The target was the putative catalytic core domain-containing NTP pyrophosphohydrolase MazG from Actinomycetes.

Target sequence: MTDDSTWETVERLKQWLDDNDGLALEMAPVMRLLKLQEEIGEAAQATMGALGANPRKGKSHTWEDAEAEVCDVILSGMVLLATLTPHAAKRFEERLGIIAERSLVANP

Starting minibinder sequence: GRMKKKVRKLFAKLRKHFTTPKEQKVLQEVAEEALEMAEDPDTNFGEIFHRVFYKLAKAVPEKREIAAKIILEIIAEQ

In silico complex, binder last:
Amino acid sequence: MTDDSTWETVERLKQWLDDNDGLALEMAPVMRLLKLQEEIGEAAQATMGALGANPRKGKSHTWEDAEAEVCDVILSGMVLLATLTPHAAKRFEERLGIIAERSLVANP
Amino acid sequence: GRMKKKVRKLFAKLRKHFTTPKEQKVLQEVAEEALEMAEDPDTNFGEIFHRVFYKLAKAVPEKREIAAKIILEIIAEQ
């Protein structure tokens, strides 16, 4: 419920991608999954850079950079879910409830 | 090293399915680009696999599903 405007914006972004992608929409799930993998790589690079663990660059990033890349990961995942189902907000809420019951209630 | 090894593994698997002269030419061109990308230490696997799938799916549309399967299998092995 509190995410209604967020999921509405994500759906608009997904629609924009559908209108502007160069490939057939049947391949959109694969493309968006690969984009998510790319964003995870960017987040890892930013985290390494913030830790000073990049062997070539030292401390090349801030933790604010890592936060931005994590936002991109989250958004890419939301766009992928919206690509897989017209009920993304509901599916996410259902899945969140399952995980929360499993971890926070049944196995505290 | 490790990135180039994963790229070479991807193309070794793809080559088994891209068998006509046209398909082999496309595969060779995309492989050369992927290996060039892999020389940049700031490039990540997702970036390479995204580019490879896009190029193969566009140039050889009849092999989209096979290319997706092979790429996803390699990702799933991690």
């Amino acid at each position: 419920m509190t995410d209604d405007s967020t999921w509405e914006t994500v759906e608009r972004l997904k629609q924009w991608l559908d209108d502007n992608d160069g490939l057939a929409l049947e391949m959109a799930p694969v493309m968006r999954l690969l984009k998510l993998q790319e964003e995870i790589g960017e987040a890892a690079q930013a985290t390494m850079g913030a830790l000073g663990a990049n062997p070539r660059k030292g401390k090349s990033h801030t933790w604010e950079d890592a936060e931005a890349e994590v936002c991109d990961v989250i958004l890419s995942g939301m766009v992928l879910l919206a690509t897989l189902t017209p009920h993304a907000a509901k599916r996410f809420e259902e899945r969140l409830g399952i995980i929360a019951e499993r971890s926070l209630v049944a196995n505290p | 090293g490790r990135m180039k090894k994963k790229v070479r593994k991807l193309f070794a698997k793809l080559r088994k399915h891209f068998t006509t002269p046209k398909e082999q030419k496309v595969l060779q061109e995309v492989a050369e680009e992927a290996l060039e990308m892999a020389e940049d230490p700031d490039t990540n696997f997702g970036e390479i696999f995204h580019r490879v799938f896009y190029k193969l799916a566009k140039a050889v549309p009849e092999k989209r599903e096979i290319a997706a399967k092979i790429i996803l299998e390699i990702i799933a092995e991690q």

All structures and binding outcomes described here were predicted by computation, and none was measured.

## Variant 1

The binder received serine in place of Arg64 and methionine in place of Ala68. In the starting design, the initial template, Arg64 formed a salt bridge with target Glu26 and lay against Met27, while Ala68 touched target Val30.

The variant ranked far lower and gave no reliable bound structure. Serine was probably too short to cover Met27, and methionine may have crowded Val30, but the effects could not be separated.

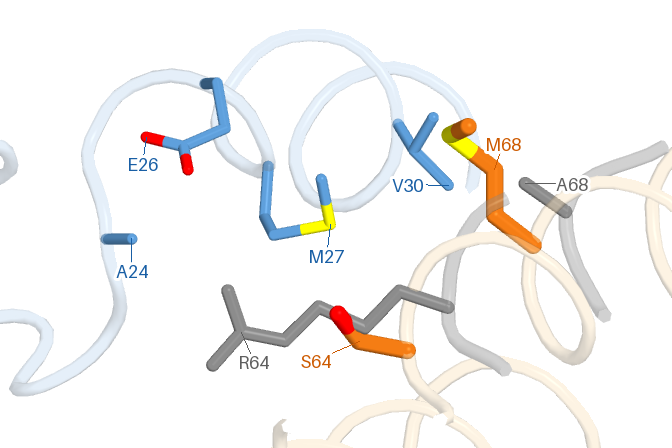
Serine at 64 and methionine at 68 near target Glu26, Met27 and Val30, with old side chains gray, new ones orange and target residues blue. Each close-up shows one of several predicted models, with close polar atoms joined by dashes; the text counts only contacts that most of the models share.

## Variant 2

Glutamine took the place of Asp42, tyrosine of Phe53 and arginine of Ile75. Asp42 had formed salt bridges with target Arg56 and Lys57 and a backbone hydrogen bond to Gln45. Phe53 had nestled among target Met27, Val30, Met31 and Leu34, and Ile75 had met target Gln37.

These edits were predicted to diminish binding greatly, leaving the binder's placement uncertain. Lost charge pairing and a hydroxyl pushed into a nonpolar patch were both plausible causes.

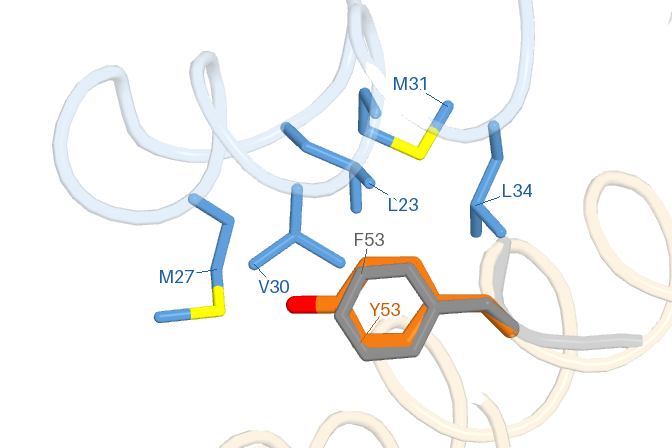
Tyrosine in place of Phe53, overlaid on the template's pose, near target Met27, Val30, Met31 and Leu34.

## Variant 3

Threonine in place of Asn44, a loop residue touching target Gly41, accompanied tyrosine in place of Phe53 at the nonpolar patch.

This was a far poorer predicted binder, with no dependable complex. Tyr53, shared with variant 2, came under suspicion because burying an unpaired hydroxyl is costly, although neither variant isolated it.

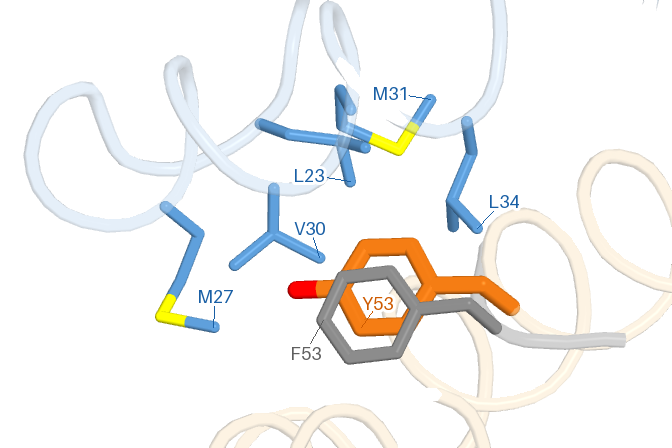
Tyrosine in place of Phe53 among target Leu23, Met27, Val30, Met31 and Leu34.

## Variant 4

Glutamate stood in place of Asp42, the partner of target Arg56 and Lys57, and proline in place of Phe53, which had covered the patch around target Met31.

The pair was predicted to be strongly deleterious, and no new contacts could be assigned. Proline removed a broad aromatic surface, a likely cost. Glutamate preserved the charge, but its extra length may have misaligned the salt bridges.

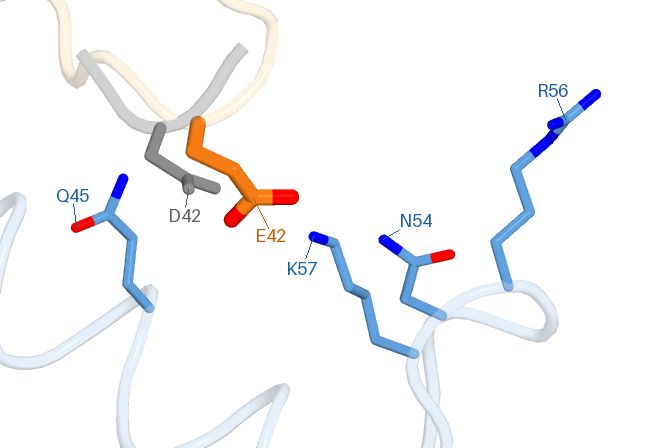
Glutamate in place of Asp42 beside target Gln45, Arg56 and Lys57.

## Variant 5

The edits were threonine in place of Asn44, next to target Gly41, and tyrosine in place of Gly46, which had only grazed target Leu34, Gln37 and Glu38.

The variant ranked far below the template and could not be placed with confidence. Glycine lets helices approach closely, so there may have been no room for a ring.

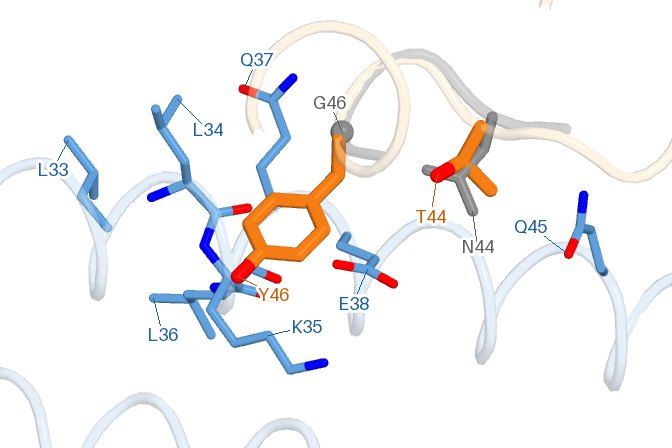
Tyrosine at 46 and threonine at 44, overlaid on the template's pose, near target Leu34, Gln37, Glu38 and Gln45.

## Variant 6

Arginine was put in place of Thr43, which had brushed target Gln45, and glutamate in place of Ile75, which had rested on target Gln37.

Predicted binding diminished, and the binding geometry was unresolved. Exchanging isoleucine's nonpolar surface for a strongly hydrated carboxylate may have loosened the packing, though the arginine could also have contributed.

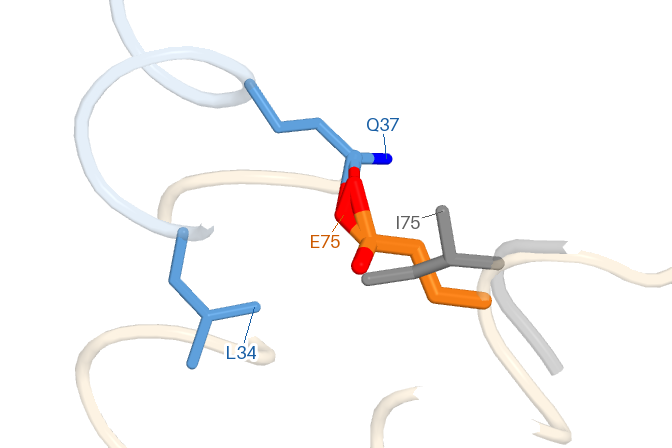
Glutamate in place of Ile75 near target Leu34 and Gln37.

## Variant 7

This variant had leucine in place of Gly46 and tyrosine in place of His50. Gly46 had skimmed the target helix, while His50 had touched target Met31 and Leu34 and hydrogen-bonded to Glu38.

It ranked far lower, without a trustworthy bound structure. As in variant 5, added bulk at position 46 may have held the helices apart. The tyrosine's own effect could not be judged.

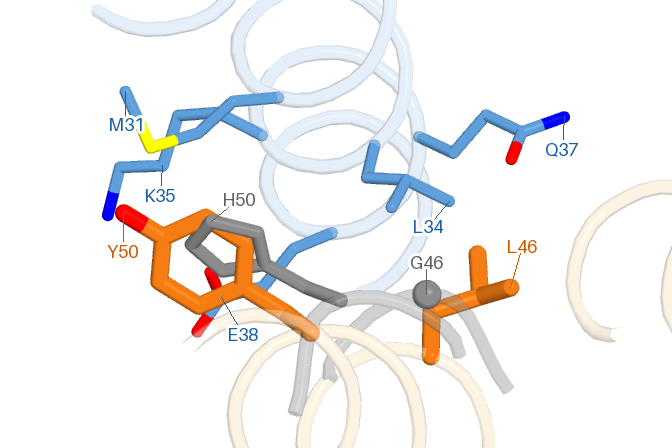
Leucine at 46 and tyrosine at 50 facing target Met31, Leu34, Gln37 and Glu38.

## Variant 8

Lysine went in place of Glu47 and proline in place of Phe49. Glu47 had lain against target Glu38 and close to the like charge of Glu42. Phe49 had made only glancing contact with target Leu34 and Gln37.

The edits were predicted to boost binding greatly, and the variant became the template. Lys47 still touched target Glu38 and now formed a salt bridge with Glu42, while Pro49 remained peripheral. Binder Asn44 gained a hydrogen bond to target Glu42, and binder His50 reached target Lys35. Turning repulsion into attraction was the likeliest explanation, although proline might also have helped by altering the helix.

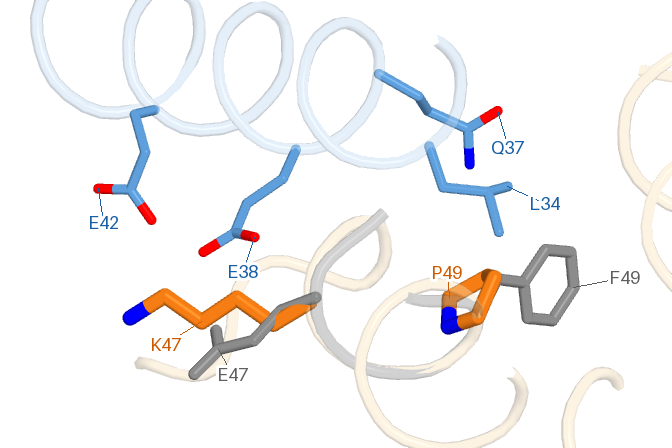
Lysine at 47 and proline at 49 near target Leu34, Gln37, Glu38 and Glu42.

## Variant 9

The binder took threonine in place of Asn44, tyrosine in place of His50 and tryptophan in place of Arg64. Asn44 had touched target Gly41 and hydrogen-bonded to Glu42 and the Glu38 backbone. His50 had bonded to target Glu38 while contacting Met31, Leu34 and Lys35. In this template, Arg64 touched only target Met27.

The result was a better predicted binder, and all three edits were carried forward. Thr44 met target Gly41 and Gln45, Tyr50 retained histidine's packing, and Trp64 lay across target Glu26 and Met27. The hydrogen bonds from positions 44 and 50 disappeared, so broader aromatic packing may have outweighed their loss.

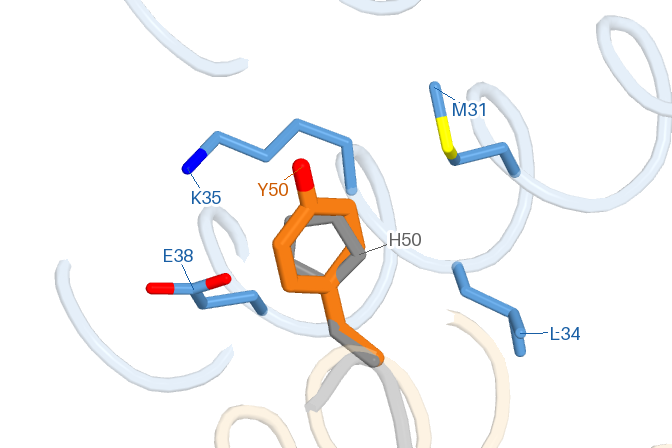
Tyrosine in place of His50 beside target Met31, Leu34, Lys35 and Glu38.

## Variant 10

Tyrosine took the place of Thr44, leucine of Tyr50 and phenylalanine of Tyr54. On the target, Thr44 had touched Gly41 and Gln45; Tyr50 had covered Met31, Leu34 and Lys35; and Tyr54 had met Leu23 and Met31.

The combination was predicted to be deleterious. Tyr44 spread over target Glu38, Gly41, Glu42 and Gln45 and bonded to the Glu38 backbone. Leu50 and Phe54 kept the earlier partners, with Leu50 adding target Glu38. Binder Lys47, however, lost its hold on both glutamates, suggesting that the large ring at 44 had displaced a more valuable interaction.

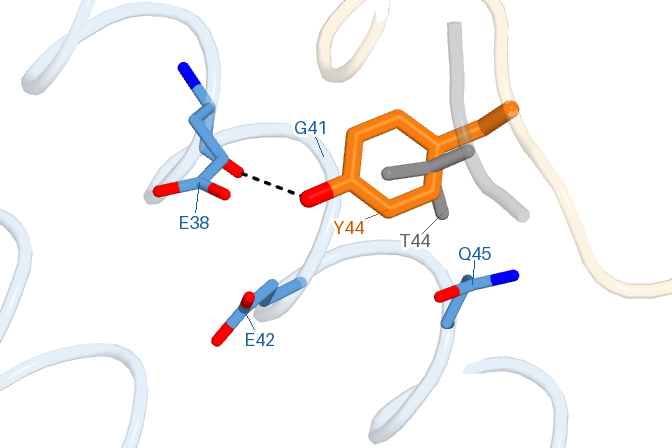
Tyrosine in place of Thr44 near target Glu38, Gly41, Glu42 and Gln45.

## Variant 11

The edits put glutamate in place of Asp42, tyrosine in place of Lys47 and lysine in place of Trp64. Asp42 had paired with target Arg56 and Lys57, and Lys47 with target Glu42, while Trp64 had covered target Glu26 and Met27.

This variant ranked far lower, and its contacts were uncertain. Removing the positive charge at 47 was probably costly, perhaps compounded by the longer acid at 42 and the missing ring at 64.

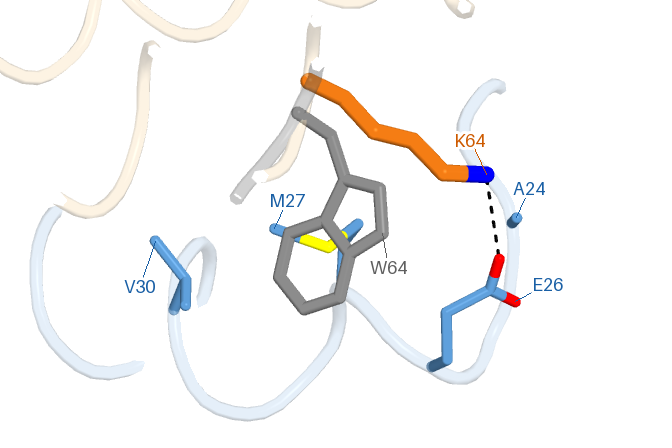
Lysine in place of Trp64 near target Glu26, Met27 and Val30.

## Variant 12

Glycine was introduced in place of Leu72 and aspartate in place of Gln78. Leu72 had lightly touched target Val30, Leu33 and Leu34, and Gln78 had just reached target Gln37.

Predicted binding diminished sharply. Neither new residue kept a consistent contact with the target, but such marginal losses hardly explained the result. Glycine may have destabilized the binder's last helix by adding flexibility and removing nonpolar bulk.

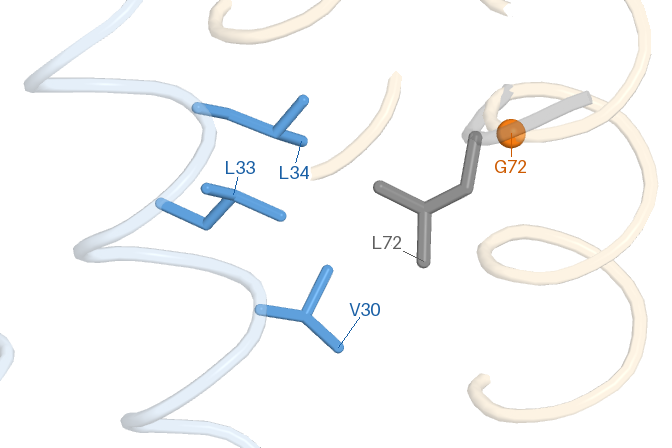
Glycine in place of Leu72 near target Val30, Leu33 and Leu34.

## Variant 13

Leucine stood in place of Met3, which had no persistent target contact, and arginine in place of Tyr54, which had rested on target Leu23 and Met31.

The edits were predicted to be about neutral, and the template was retained. Arg54 kept both partners and hydrogen-bonded to the backbone of target Asp21, while binder Ala57 lost contact with target Leu23. Arginine's long hydrocarbon stem apparently stood in for the ring, with the gain and loss roughly cancelling.

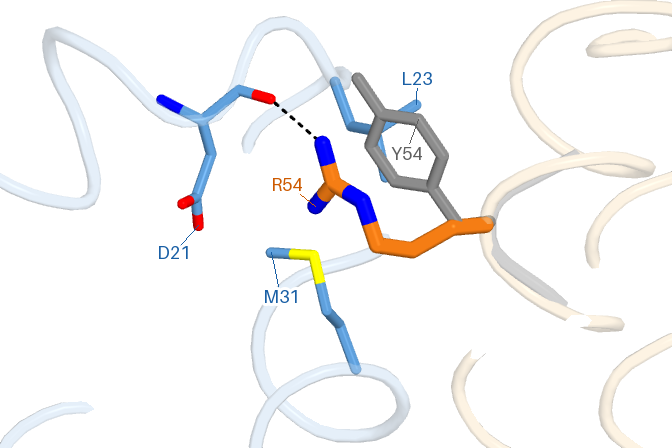
Arginine in place of Tyr54 beside target Asp21, Leu23 and Met31.

## Variant 14

Leucine took the place of Thr44, valine of Trp64 and phenylalanine of Ile71. Their target partners had been Gly41 and Gln45, Glu26 and Met27, and Leu34, respectively.

A much poorer predicted binder resulted, with no well-defined complex. Valine may have been too small to replace tryptophan, while the larger residues at 44 and 71 could have crowded the target helix.

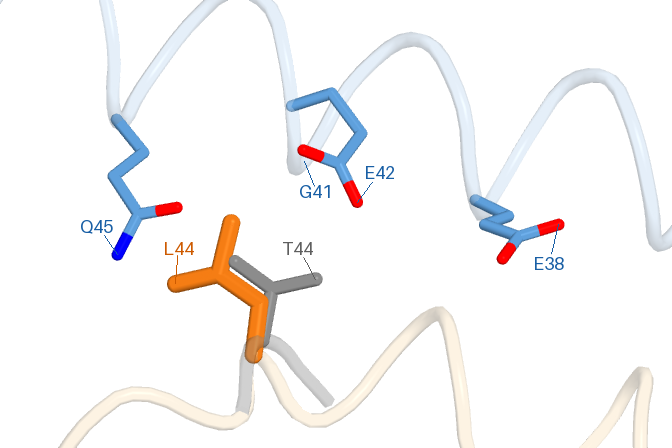
Leucine in place of Thr44 near target Glu38, Gly41, Glu42 and Gln45.

## Variant 15

The binder received histidine in place of Asp42 and phenylalanine in place of Pro49. Asp42 had engaged target Gln45, Arg56 and Lys57, whereas Pro49 had scarcely reached target Leu34.

The variant ranked lower. His42 preserved the backbone hydrogen bond to Gln45 but not the salt bridges, and Phe49 only skirted target Leu34 and Gln37. Binder Lys58 gained a hydrogen bond to the backbone of target Gly22, and Trp64 reached target Val30, but Phe53 left target Met27 and Ile71 left target Leu34. Lost charge pairing was a likely cause, though the shifted packing may also have mattered.

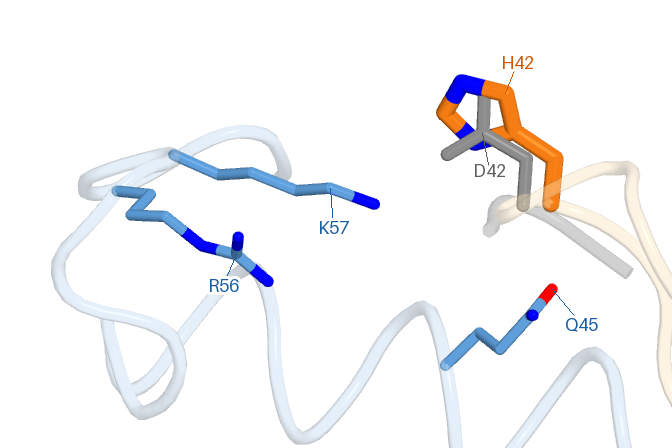
Histidine in place of Asp42 beside target Gln45, Arg56 and Lys57.

## Variant 16

Asparagine returned in place of Thr44, and glutamate went in place of Tyr50. Thr44 had contacted target Gly41 and Gln45, and Tyr50 had lain on target Met31, Leu34 and Lys35.

The pair was predicted to be beneficial, and both edits were kept. Asn44 touched target Gly41 and regained its hydrogen bonds to Glu42 and the Glu38 backbone. Glu50 rested on target Met31 and Leu34, without a salt bridge to Lys35. The backbone of binder Gly46 bonded to target Gln37, while Phe53 lost target Met27 and Ala57 lost target Leu23. A better polar fit around positions 44 and 46 may have explained the gain, but neither edit could be credited alone.

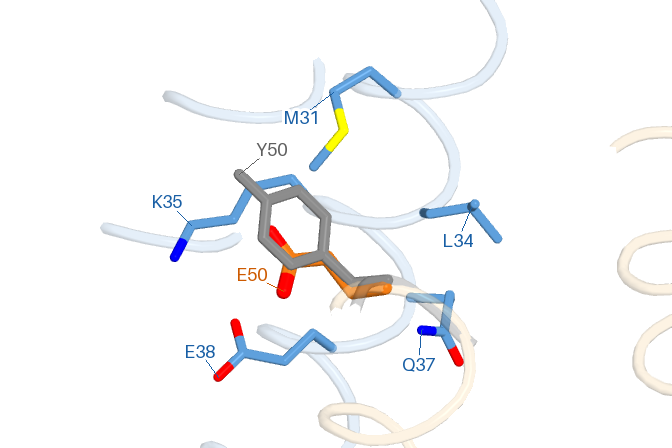
Glutamate in place of Tyr50 near target Met31, Leu34, Lys35, Gln37 and Glu38.

## What the predictions favored

Variant 16 was the best design overall, ranking far above the start with a confidently predicted interface. It differed from the starting binder by Lys47, Pro49, Glu50 and Trp64.

Final sequence: GRMKKKVRKLFAKLRKHFTTPKEQKVLQEVAEEALEMAEDPDTNFGKIPERVFYKLAKAVPEKWEIAAKIILEIIAEQ

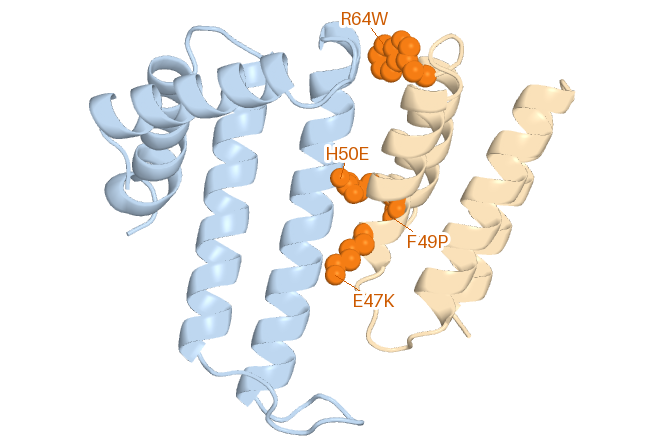
The final complex, with the target pale blue, the binder pale orange and side chains that differ from the start as orange spheres.

Because edits always came in groups, preferences at single positions remained inferences. At the polar end of the site, the predictions favored complementary charges: aspartate at binder position 42 for target Arg56 and Lys57, and lysine at 47 for target Glu42. Between them, they favored a compact polar residue at 44, such as asparagine or threonine, and glycine at 46, where the backbone approached target Gln37.

Along the nonpolar stretch, they favored Phe53 against target Val30, Met31 and Leu34, and a broad side chain such as Trp64 over target Glu26 and Met27. Binder Ala68, Ile71 and Ile75 completed the packing, probably supported by Leu72. Positions 50 and 54 appeared more permissive, accepting aromatic or charged side chains long enough to lie against target Met31.

The changes to avoid, on these predictions, were an acid at 47, loss of the aspartate at 42, bulk at 44 or 46, tyrosine or proline at 53, a small residue at 64 and glycine at 72. Additional contacts did not improve predicted binding when they came at the expense of the salt bridges from positions 42 and 47.